Reading an antibody interface: DUF2551 domain-containing protein, round by round

The target is a DUF2551 domain-containing protein; the sequence shown may be one domain of it.

Target sequence: MGSIRSKIKSRVEKFIEVDSTGYRRAILCIFIKVKKATIDELHEMLGKKYNVSRNTVASMVGYIHSKLGILRSHKESYKTPMVYTLREEYLDLLMKVVNTPPESSNDAIA

Starting antibody, VH then VL, each chain numbered sequentially from its first residue: VH: EVQLVQSGAEVKKPGSSVKVSCKASGYKFTSDLIHWVRQAPGQGLEWIGYILASSSMPKYAQKFQGRVTLTSDKSTSTAYMELSSLRSEDTAVYYCARSDILDQYFDVWGQGTTVTVSS VL: DIQMTQSPSSLSASVGDRVTITCRASEHNYNFLSWYQQKPGKVPKLLIYNANNLHEGVPSRFSGSGSGTDFTLTISSLQPEDVATYYCQHNNVIDTTFGQGTRLEIK

Modelled complex:
């Protein structure tokens, strides 16, 4: 539905808009490339560029899952790590949002 | 000390396949991307695709979709590019290059592998 | 796919000149633009990443600028060792596109 996609797009845009460290955008870019990951895998990938804790990564992935609604989650068993998978119907939307230059604060003031 | 070392030159006939290797040293194959870029004689750079080395997950440029296969072997830190149904237009120097998963600029390049396709 | 057009396709300049090479993208996009130098018979070498960041070990006479669709590589004072072909490169998270190249020669 177009209105559902529009709401998700708006949520993702706002999520990136306040990203002063850049790691919010970075997590989304990783999901676009790998499609699915565990928290430990994401933490390792982010750690190449960012000094970010595992707890911070876990908190942010949880937010992306529960508030943005663009991930599925799955456990193979109770003792295995949660696997987060990008919902493929939003791949094109995410590509557009992460590639859009941020607006300057001067342009945002009416 | 980070290096990408490629396999040697190849001479191939039209219709055959070529497989070029790219061995990384000085770092471990993890979340980095290994890209493949070619350059025909006197021509510019042309991107072929990348492979996410840790998971062997490839992405191909549309022009090469269906003819190229990118693979990797984590145990040897080696990436491979196989190009099938070779034509004379595929004569080029083939480079591998590394990028970070988050930023796709190529900070380390292999020495290049010359592939010549002739009858 | 985003198209990248470099200009000029070739140029000739004197030692000490200020040299400007431009790269134009077909679409407005993020600053995922890099510049490479390729000397004859050599592999390409990264100069500038993310539009304006100088790669480690690159002389300070090289600089990058621009955003959106228009990007510029500048050599503030041309040196004899700068004879090369220069390429811009854009990526959109997944895909990569090179410009066609600009040959730079010394008069």
């Amino acid at each position: 539905m177009g209105s559902i996609r529009s709401k998700i797009k708006s949520r993702v845009e706002k999520f990136i808009e306040v990203d002063s460290t850049g790691y919010r955008r970075a997590i989304l870019c990783i999901f676009i490339k790998v499609k699915k990951a565990t928290i430990d895998e994401l933490h390792e990938m982010l750690g190449k560029k960012y000094n970010v804790s595992r707890n911070t990564v876990a908190s942010m992935v949880g937010y992306i899952h529960s508030k943005l609604g663009i991930l599925r989650s799955h456990k193979e068993s109770y003792k295995t790590p949660m696997v987060y998978t990008l919902r493929e119907e939003y791949l094109d939307l995410l590509m557009k949002v992460v590639n859009t230059p941020p607006e300057s604060s001067n342009d945002a003031i009416a | 000390e980070v290096q990408l070392v490629q396999s040697g030159a190849e001479v191939k006939k039209p219709g055959s396949s070529v497989k070029v290797s790219c061995k990384a040293s000085g770092y471990k194959f993890t979340s980095d991307l290994i890209h493949w870029v070619r350059q025909a004689p006197g021509q510019g750079l042309e991107w072929i695709g990348y492979i996410l080395a840790s998971s062997s997950m490839p992405k191909y440029a549309q022009k090469f979709q269906g003819r190229v296969t990118l693979t990797s072997d984590k145990s040897t830190s080696t990436a491979y590019m196989e190009l099938s149904s070779l034509r004379s237009e595929d004569t080029a120097v083939y480079y591998c290059a590394r990028s970070d998963i988050l930023d796709q600029y190529f900070d380390v390049w292999g020495q290049g592998t010359t592939v010549t396709v002739s009858s | 796919d985003i198209q990248m057009t470099q200009s000029p396709s070739s140029l000739s300049a004197s030692v000490g000149d200020r040299v400007t090479i431009t790269c134009r993208a077909s679409e407005h996009n993020y600053n995922f633009l890099s510049w490479y130098q390729q000397k004859p018979g050599k592999v390409p070498k990264l100069l500038i990443y993310n539009a304006n960041n100088l790669h480690e070990g690159v002389p300070s006479r090289f600089s990058g600028s621009g955003s959106g669709t228009d990007f510029t590589l500048t050599i503030s004072s041309l040196q004899p060792e700068d004879v090369a072909t220069y390429y811009c490169q854009h990526n959109n998270v997944i895909d990569t596109t090179f410009g066609q190249g600009t040959r730079l020669e010394i008069k």

Every structure and every outcome below was computed, not measured, so any talk of tighter or looser binding is a prediction.

Round 1. The first substitutions were VH Y50T + VL Y30I + VL F32L. The variant was predicted to be a looser binder than the parent, so the starting design stayed the parent. VH Y50, in CDR-H2, had only brushed target K33, and T50 made no lasting contact. In CDR-L1, I30 still packed against target R25 and P101, exchanging P102 for N99, but L32 lost the contact F32 had made with R25. The backbone hydrogen bond from VL V93 to K33 also disappeared. One plausible reason is the loss of aromatic surface, since all three replaced residues were aromatic, though the round cannot say which mattered most.

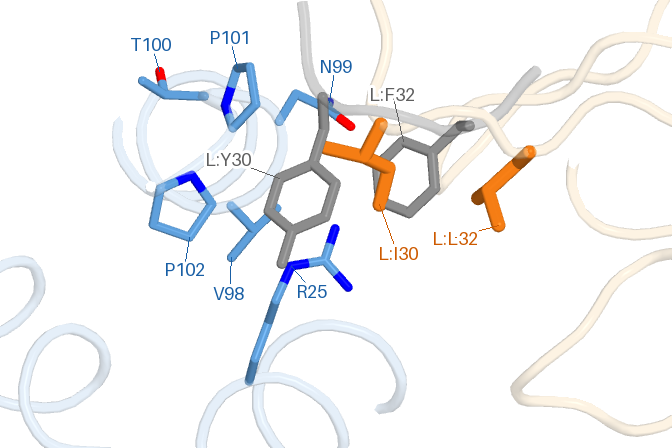
VL Y30I and F32L near target residues R25, N99, P101 and P102, with the old side chains in gray, the new ones in orange and the target's residues in blue. The close-ups each come from a single predicted structure, whose polar contacts are dashed; some don't hold up in repeat predictions, and the text doesn't count them.

Round 2. Next came VH S31D + VH L52F + VH Y105E. Against the target, this variant was predicted to perform far worse than the parent, which was kept. In CDR-H1, S31 had packed on target M45; D31 instead formed a salt bridge with K48, but it also lay close to the acidic E44. In CDR-H2, F52 kept L52's contact with V34 and added M45. Position 105, in CDR-H3, touched nothing before or after. VH K28 gained a salt bridge with E44, while VL V93 again lost its backbone hydrogen bond to K33. Repulsion between D31 and E44 may have contributed, but the contacts do not account for so large a drop.

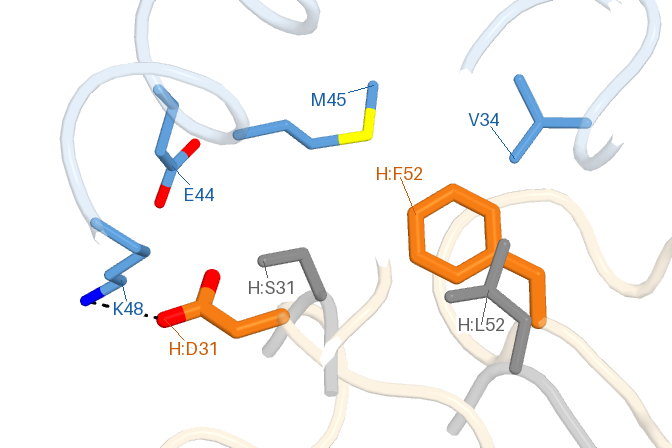
VH S31D and L52F beside target residues V34, E44, M45 and K48.

Round 3. The substitutions were VH T30P + VH L52I + VH Q104L. With them introduced, the modelled interaction held about level with the parent's, and the parent was retained. T30, in CDR-H1, had made only slight contact with target K48, and P30 made none. I52 kept the packing on V34 and added K33, and in CDR-H3 L104 packed on K33, where Q104 had merely grazed it. VH K28 gained a salt bridge with E44, but VL I94 lost its packing on I32. Leucine and isoleucine are similar in size and equally greasy, which probably explains why position 52 tolerated the exchange.

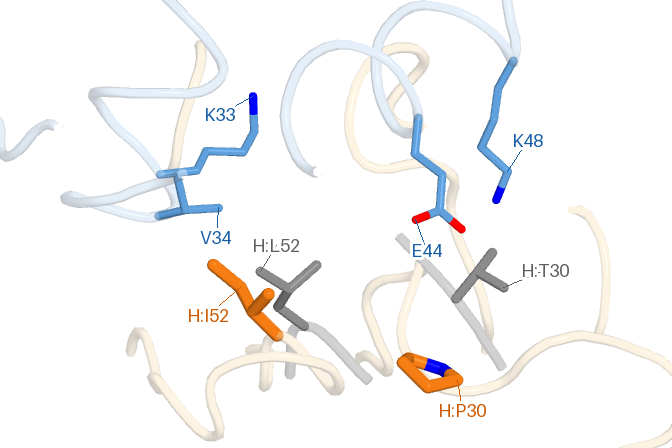
VH L52I and T30P near target residues K33, V34, E44 and K48.

Round 4. This round combined VH K28R + VH S99Q + VH I101V. The mutant was expected to bind the target more avidly than the parent, and it became the new parent. In CDR-H1, K28 had made no steady contact in the parent, whereas R28 formed a salt bridge with target E44. In CDR-H3, Q99 lightly touched K33, and V101 kept its packing on M45 and its backbone hydrogen bond to K33 while adding I30. Elsewhere, VH D100 gained a salt bridge with K48, and VH L33 packed on K33. The new pairings of opposite charge plausibly helped, but the round does not isolate any one substitution.

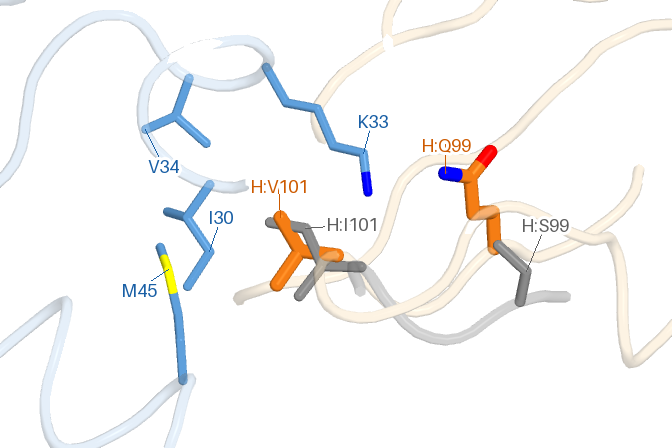
VH I101V and S99Q with target residues I30, K33, V34 and M45.

Round 5. The new parent received VH S31M + VH Q104N + VL V93G. Predicted binding affinity turned out far lower, and the round 4 design remained the parent. M31 packed on target E44, M45 and K48, a wider contact than S31 had made, and N104 gained a hydrogen bond to K33. In CDR-L3, however, V93 had packed on C29, I32 and K33, and G93 only grazed K33. Glycine has no side chain with which to cover that greasy patch, so the loss there is a likely contributor. VH L33 and L102 also lost contacts, with K33 and M45 respectively.

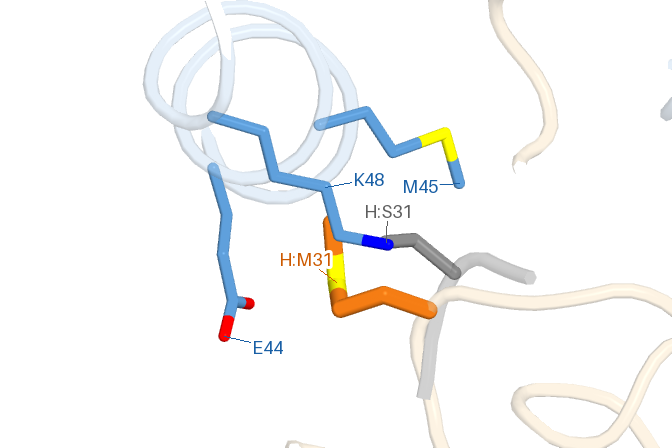
VH S31M beside target residues E44, M45 and K48.

Round 6. The round 4 parent was then given VH L52F + VL N29I + VL V93L. Binding was expected to decrease relative to the parent, which was not replaced. F52 again packed on both V34 and M45 of the target. L93 kept all of V93's contacts and reached M95 and V98 as well. I29, in CDR-L1, lost N29's faint touch on N99. Other losses included the backbone hydrogen bond from VL N92 to N99 and the packing of VL I94 on L91. The substituted residues mostly gained contact, so the contacts give no clear reason for the decline.

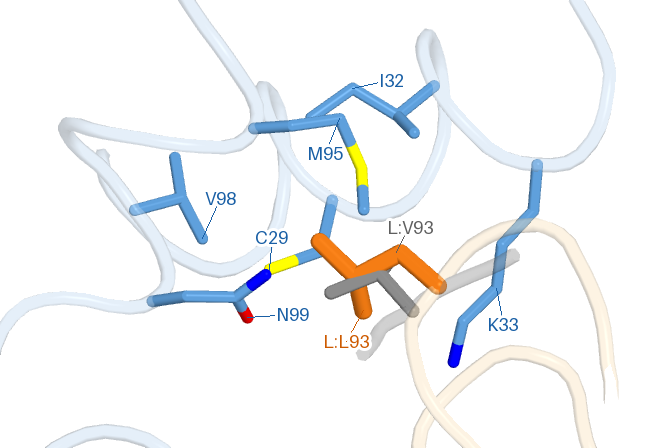
VL V93L among target residues C29, I32, K33, M95 and V98.

Round 7. Two substitutions seen earlier returned in new company: VH S31M + VH L52F + VH M57V. This variant was a likely tighter binder than the parent, by prediction, and it became the new parent. M31 packed on target E44 and M45, and F52 covered V34 and M45. In CDR-H2, V57 moved from M57's contact with V34 to one with K35. VH R28 now packed on E44, VH Y50 packed on K33, and VH S54 formed a hydrogen bond with E41. Larger hydrophobic side chains around M45 may have helped, yet both had also appeared in losing combinations, so the benefit probably depends on context.

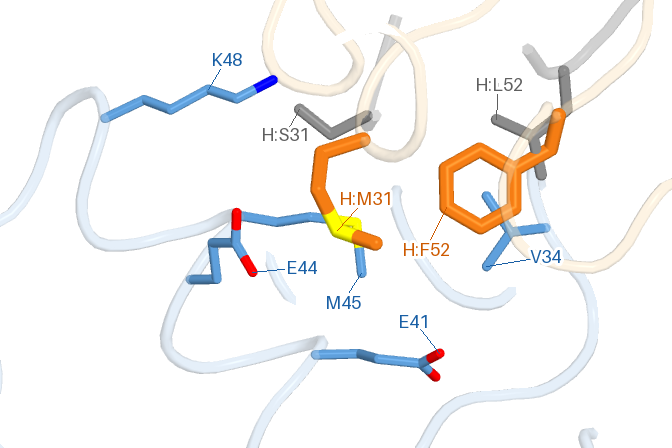
VH S31M and L52F near target residues V34, E41, E44, M45 and K48.

Round 8. The substitutions were VH M31R + VH L33W + VL I94E. Against the target, the variant was predicted to perform far worse than the parent, so the round 7 design was kept. In that parent, M31 packed on E44 and M45, L33 on K33, and I94, in CDR-L3, on I32 and M95. The model gave no trustworthy placement for the variant, so its new contacts cannot be read. A reasonable inference is that a charged glutamate is a poor replacement for isoleucine against the hydrophobic I32 and M95, although the other two changes may have contributed.

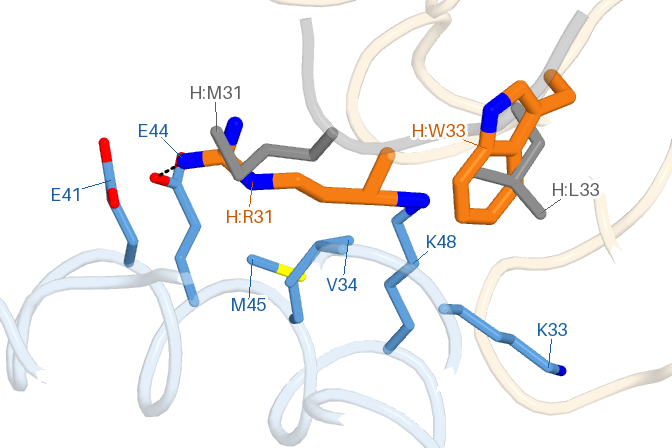
VH M31R and L33W with target residues K33, V34, E41, E44, M45 and K48.

Round 9. All three changes fell in VL: Y30V + V93L + I94P. With them introduced, the interaction was predicted to weaken, and the round 7 parent stayed. Y30 had packed on target R25, N99, P101 and P102, and V30 held none of these. L93 kept its contacts with C29, I32 and K33 and added a backbone hydrogen bond to N99. P94 kept M95 but lost I32. Nearby, VL N31 picked up contacts with N99 and P101. Valine is much smaller than tyrosine, which may be why the contacts at position 30 vanished.

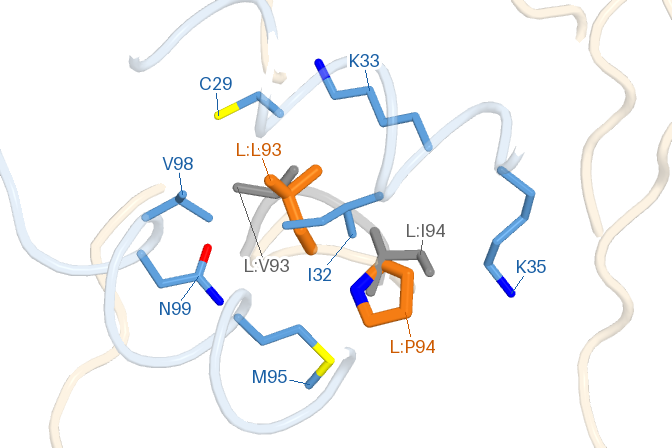
VL V93L and I94P among target residues C29, I32, K33, M95 and N99.

Round 10. Here the parent took VH S55N + VH D100E + VL V93L. The mutant should bind the target more avidly than the parent, according to the prediction, and it became the new parent. In CDR-H2, S55 had packed on target K36; N55 kept that contact, and its side chain added hydrogen bonds to the backbone of V34 and K36. E100 touched K48 as lightly as D100 had. L93 kept V93's contacts and extended to M95. Some packing was lost, including VL H28 on P101. The added polar contacts of N55 and the longer reach of L93 may both have helped, but they were not tested apart.

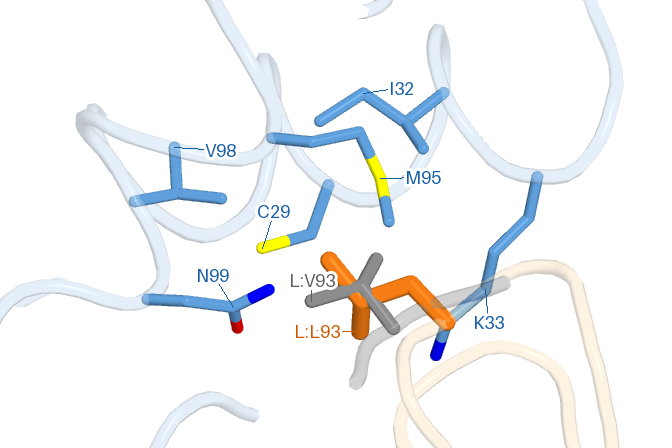
VL V93L beside target residues C29, I32, K33 and M95.

Round 11. The substitutions were VH F52D + VH L102V + VL Y30N. Predicted affinity came out far lower, and the round 10 design remained the parent. There, F52 packed on target V34 and M45, L102 on I30, K49 and Y50, and Y30 on N99 and P101. No reliable pose emerged for the variant, so its contacts cannot be compared. Placing a charged aspartate where an aromatic ring had met V34 and M45 is a likely source of trouble, but it is not separable from the two other changes.

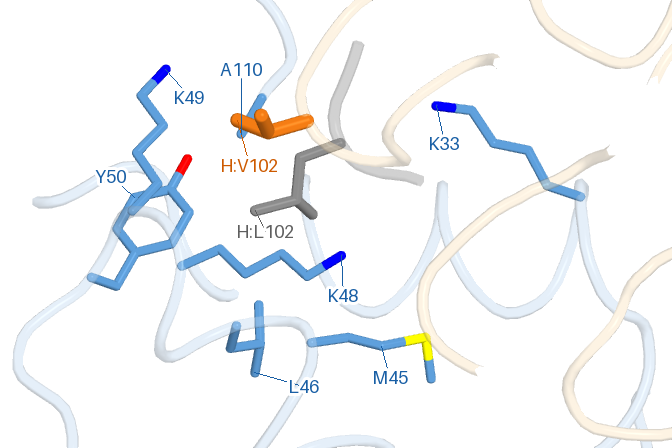
VH L102V, laid onto the earlier design's pose, near target residues M45, L46, K49 and Y50.

Round 12. Next were VH Y50F + VH S54Y + VL N92G. Binding was expected to decrease greatly relative to the parent, which was kept. The side chain of Y50 had hydrogen-bonded to the backbone of target K33 and packed on that residue; F50 only skimmed it. Y54 packed on E41 but lost S54's hydrogen bond to it, and G92 dropped N92's packing on M95. VH N55 also lost both of its backbone-directed hydrogen bonds. Phenylalanine lacks tyrosine's hydroxyl, which probably explains the missing bond at position 50.

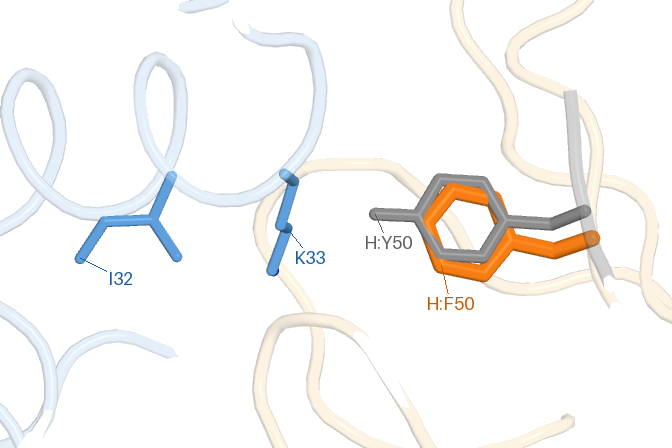
VH Y50F with target residues I32 and K33.

Round 13. This variant carried VH F52M + VH D103Q + VL L93T. It was likely a far looser binder than the parent, by prediction, and was not carried forward. M52 still packed on target V34 and M45, and Q103 kept the backbone hydrogen bond to K33. T93 held I32 and K33 but lost C29 and M95. VH S54 also lost its hydrogen bond to E41. Threonine is shorter and more polar than leucine, so it probably covers this hydrophobic patch less well.

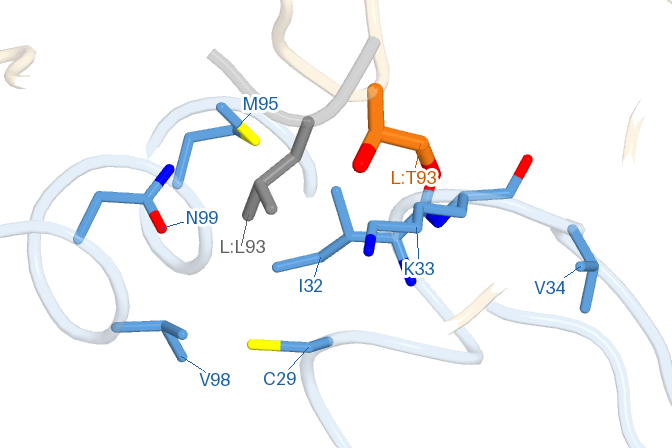
VL L93T among target residues C29, I32, K33 and M95.

Round 14. The substitutions were VH L33T + VH E100D + VL F32Y. Against the target, the variant was predicted to perform about on par with the parent, which was retained. T33 kept a slight touch on K33 but lost the one on V34. D100 formed a salt bridge with target K48, and Y32 gained a hydrogen bond to R25. VH Q99 also gained a hydrogen bond to K33, while VL L93 lost its packing there. The polar gains may have been offset by such losses, though the contacts do not settle the matter.

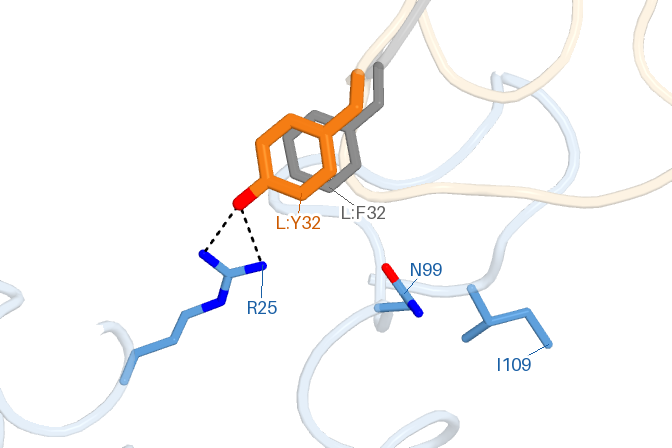
VL F32Y near target residues R25, N99 and I109.

Round 15. The parent was given VH L102E + VL F32L + VL I94F. With these changes, the modelled interaction weakened greatly, and the parent stayed. L102 had packed on target I30, K49 and Y50, F32 had barely met N99, and I94 had packed on I32 and M95. The variant had no dependable pose, so its contacts are unknown. E102 might in principle pair with K49, but replacing leucine with a charged group probably sacrifices hydrophobic contact with I30.

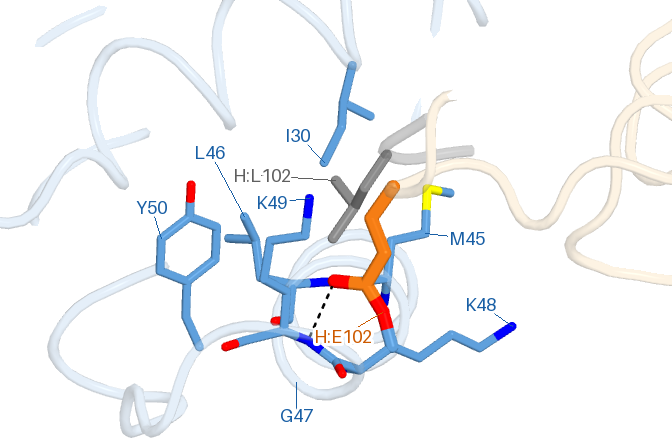
VH L102E with target residues I30, M45, L46, K49 and Y50.

Round 16. Aromatic residues went in at three positions: VH F52Y + VH L102F + VL F32Y. The mutant was expected to bind the target far less avidly than the parent, which was kept. Y52 still packed on target V34 and M45. F102 kept L102's contacts and added A26, M45 and L46, while Y32 touched N99 as faintly as before. Against this, VH Y50 lost its packing on K33 and VL L93 lost C29. Those losses seem too small to explain the result, which shows that more contacts need not mean a better prediction.

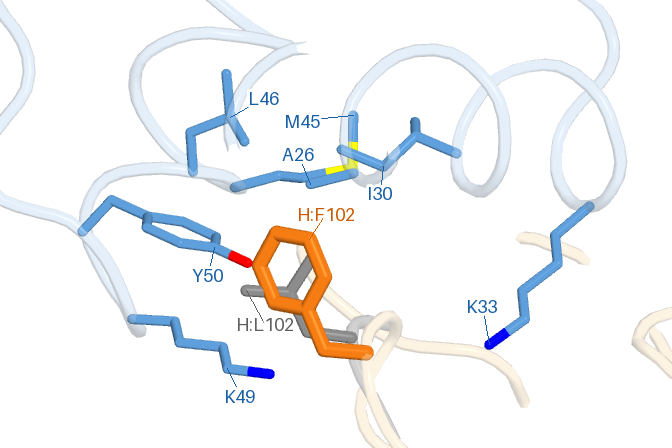
VH L102F among target residues A26, I30, M45, L46, K49 and Y50.

Round 17. The substitutions were VH M31R + VH V57E + VH L102Q. Predicted affinity turned out far lower, leaving the parent in place. R31 kept M31's packing on target E41, E44 and M45 and added a salt bridge with E44. E57, however, lost V57's packing on K35 and K36, and Q102 held only Y50, giving up I30 and K49. VH S54 also lost its hydrogen bond to E41. Glutamine is more polar than leucine, so it is probably a weaker partner for I30.

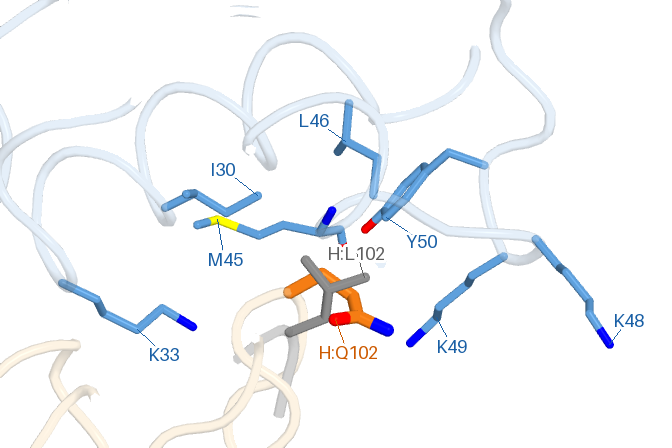
VH L102Q near target residues I30, K49 and Y50.

Round 18. Last came VH Q104L + VL Y30I + VL I94R. Binding was expected to stay about level with the parent, which was not replaced. L104 made only light contacts, as Q104 had, and I30 kept the packing on target N99 and P101. R94 kept I32 and M95, and its side chain added a hydrogen bond to the backbone of I32, but it also sat near the like-charged K35. That repulsion may have cancelled the gain from the new hydrogen bond.

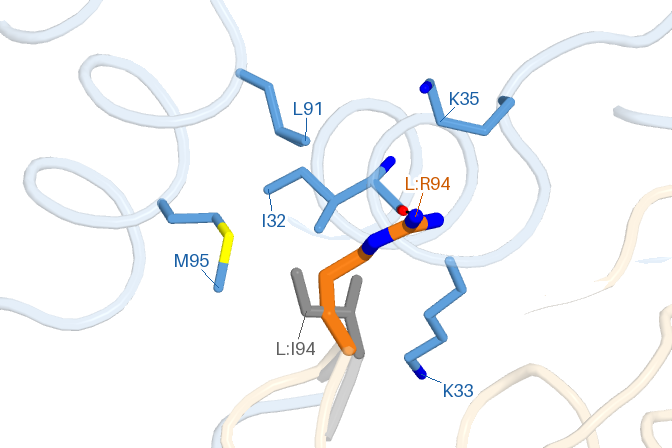
VL I94R beside target residues I32, K35 and M95.

The best design overall was therefore the round 10 variant, predicted to bind far better than the starting antibody. It carries VH K28R + S31M + L52F + S55N + M57V + S99Q + D100E + I101V and VL V93L.

Final design, VH then VL: VH: EVQLVQSGAEVKKPGSSVKVSCKASGYRFTMDLIHWVRQAPGQGLEWIGYIFASNSVPKYAQKFQGRVTLTSDKSTSTAYMELSSLRSEDTAVYYCARQEVLDQYFDVWGQGTTVTVSS VL: DIQMTQSPSSLSASVGDRVTITCRASEHNYNFLSWYQQKPGKVPKLLIYNANNLHEGVPSRFSGSGSGTDFTLTISSLQPEDVATYYCQHNNLIDTTFGQGTRLEIK

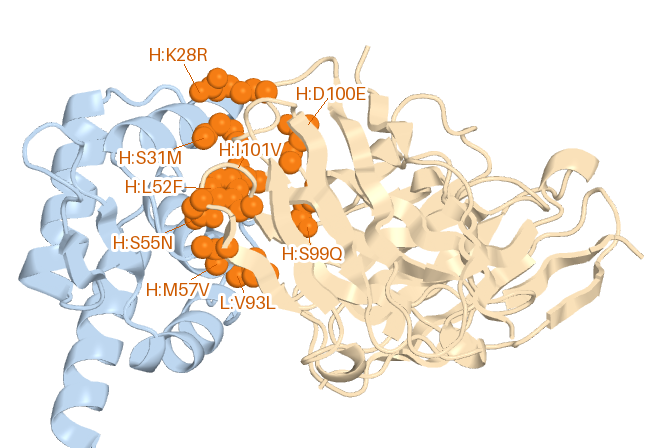
The whole final complex, with the target in pale blue, the binder in pale orange and the side chains that differ from the start as orange spheres.

What this target wants from a binder. Substitutions always came in threes, so these lessons describe what the predictions favor, not proven effects of single residues. The target offers hydrophobic ground around C29, I30, I32, V34, M45 and M95, bordered by lysines and by the acidic E41 and E44.

On the VL side, position 93 favors a branched hydrophobic residue. Leucine reaches furthest, though it won in only one of three combinations, and the rounds with glycine or threonine fared far worse. Position 94 suits isoleucine against I32 and M95. Arginine held level, whereas the rounds with glutamate, proline or phenylalanine lost. Position 30 needs enough bulk to meet N99 and P101: tyrosine does this, isoleucine can, and valine lost the contact.

On the VH side, leucine is the safest choice at position 102, since every round that replaced it, with valine, glutamate, phenylalanine or glutamine, fell far behind. Position 52 favors a large hydrophobic residue over V34 and M45. Phenylalanine is in the best design, but its record is mixed, and the rounds with aspartate, methionine or tyrosine did badly. Tyrosine at position 50 offers both packing and a hydrogen bond at K33, and both rounds that changed it lost. Methionine at position 31 succeeded in one setting and failed in another, while the rounds with aspartate or arginine there fell far behind.

Charge belongs at the edges. A basic residue at VH 28 can pair with E44, and VH D32 pairs with K48 in the final model. Asparagine at VH 55 adds hydrogen bonds to the backbone of V34 and K36. The predictions advise most caution about acidic residues facing the hydrophobic patches, small residues where bulk is needed, and the assumption that a longer list of contacts means a better binder.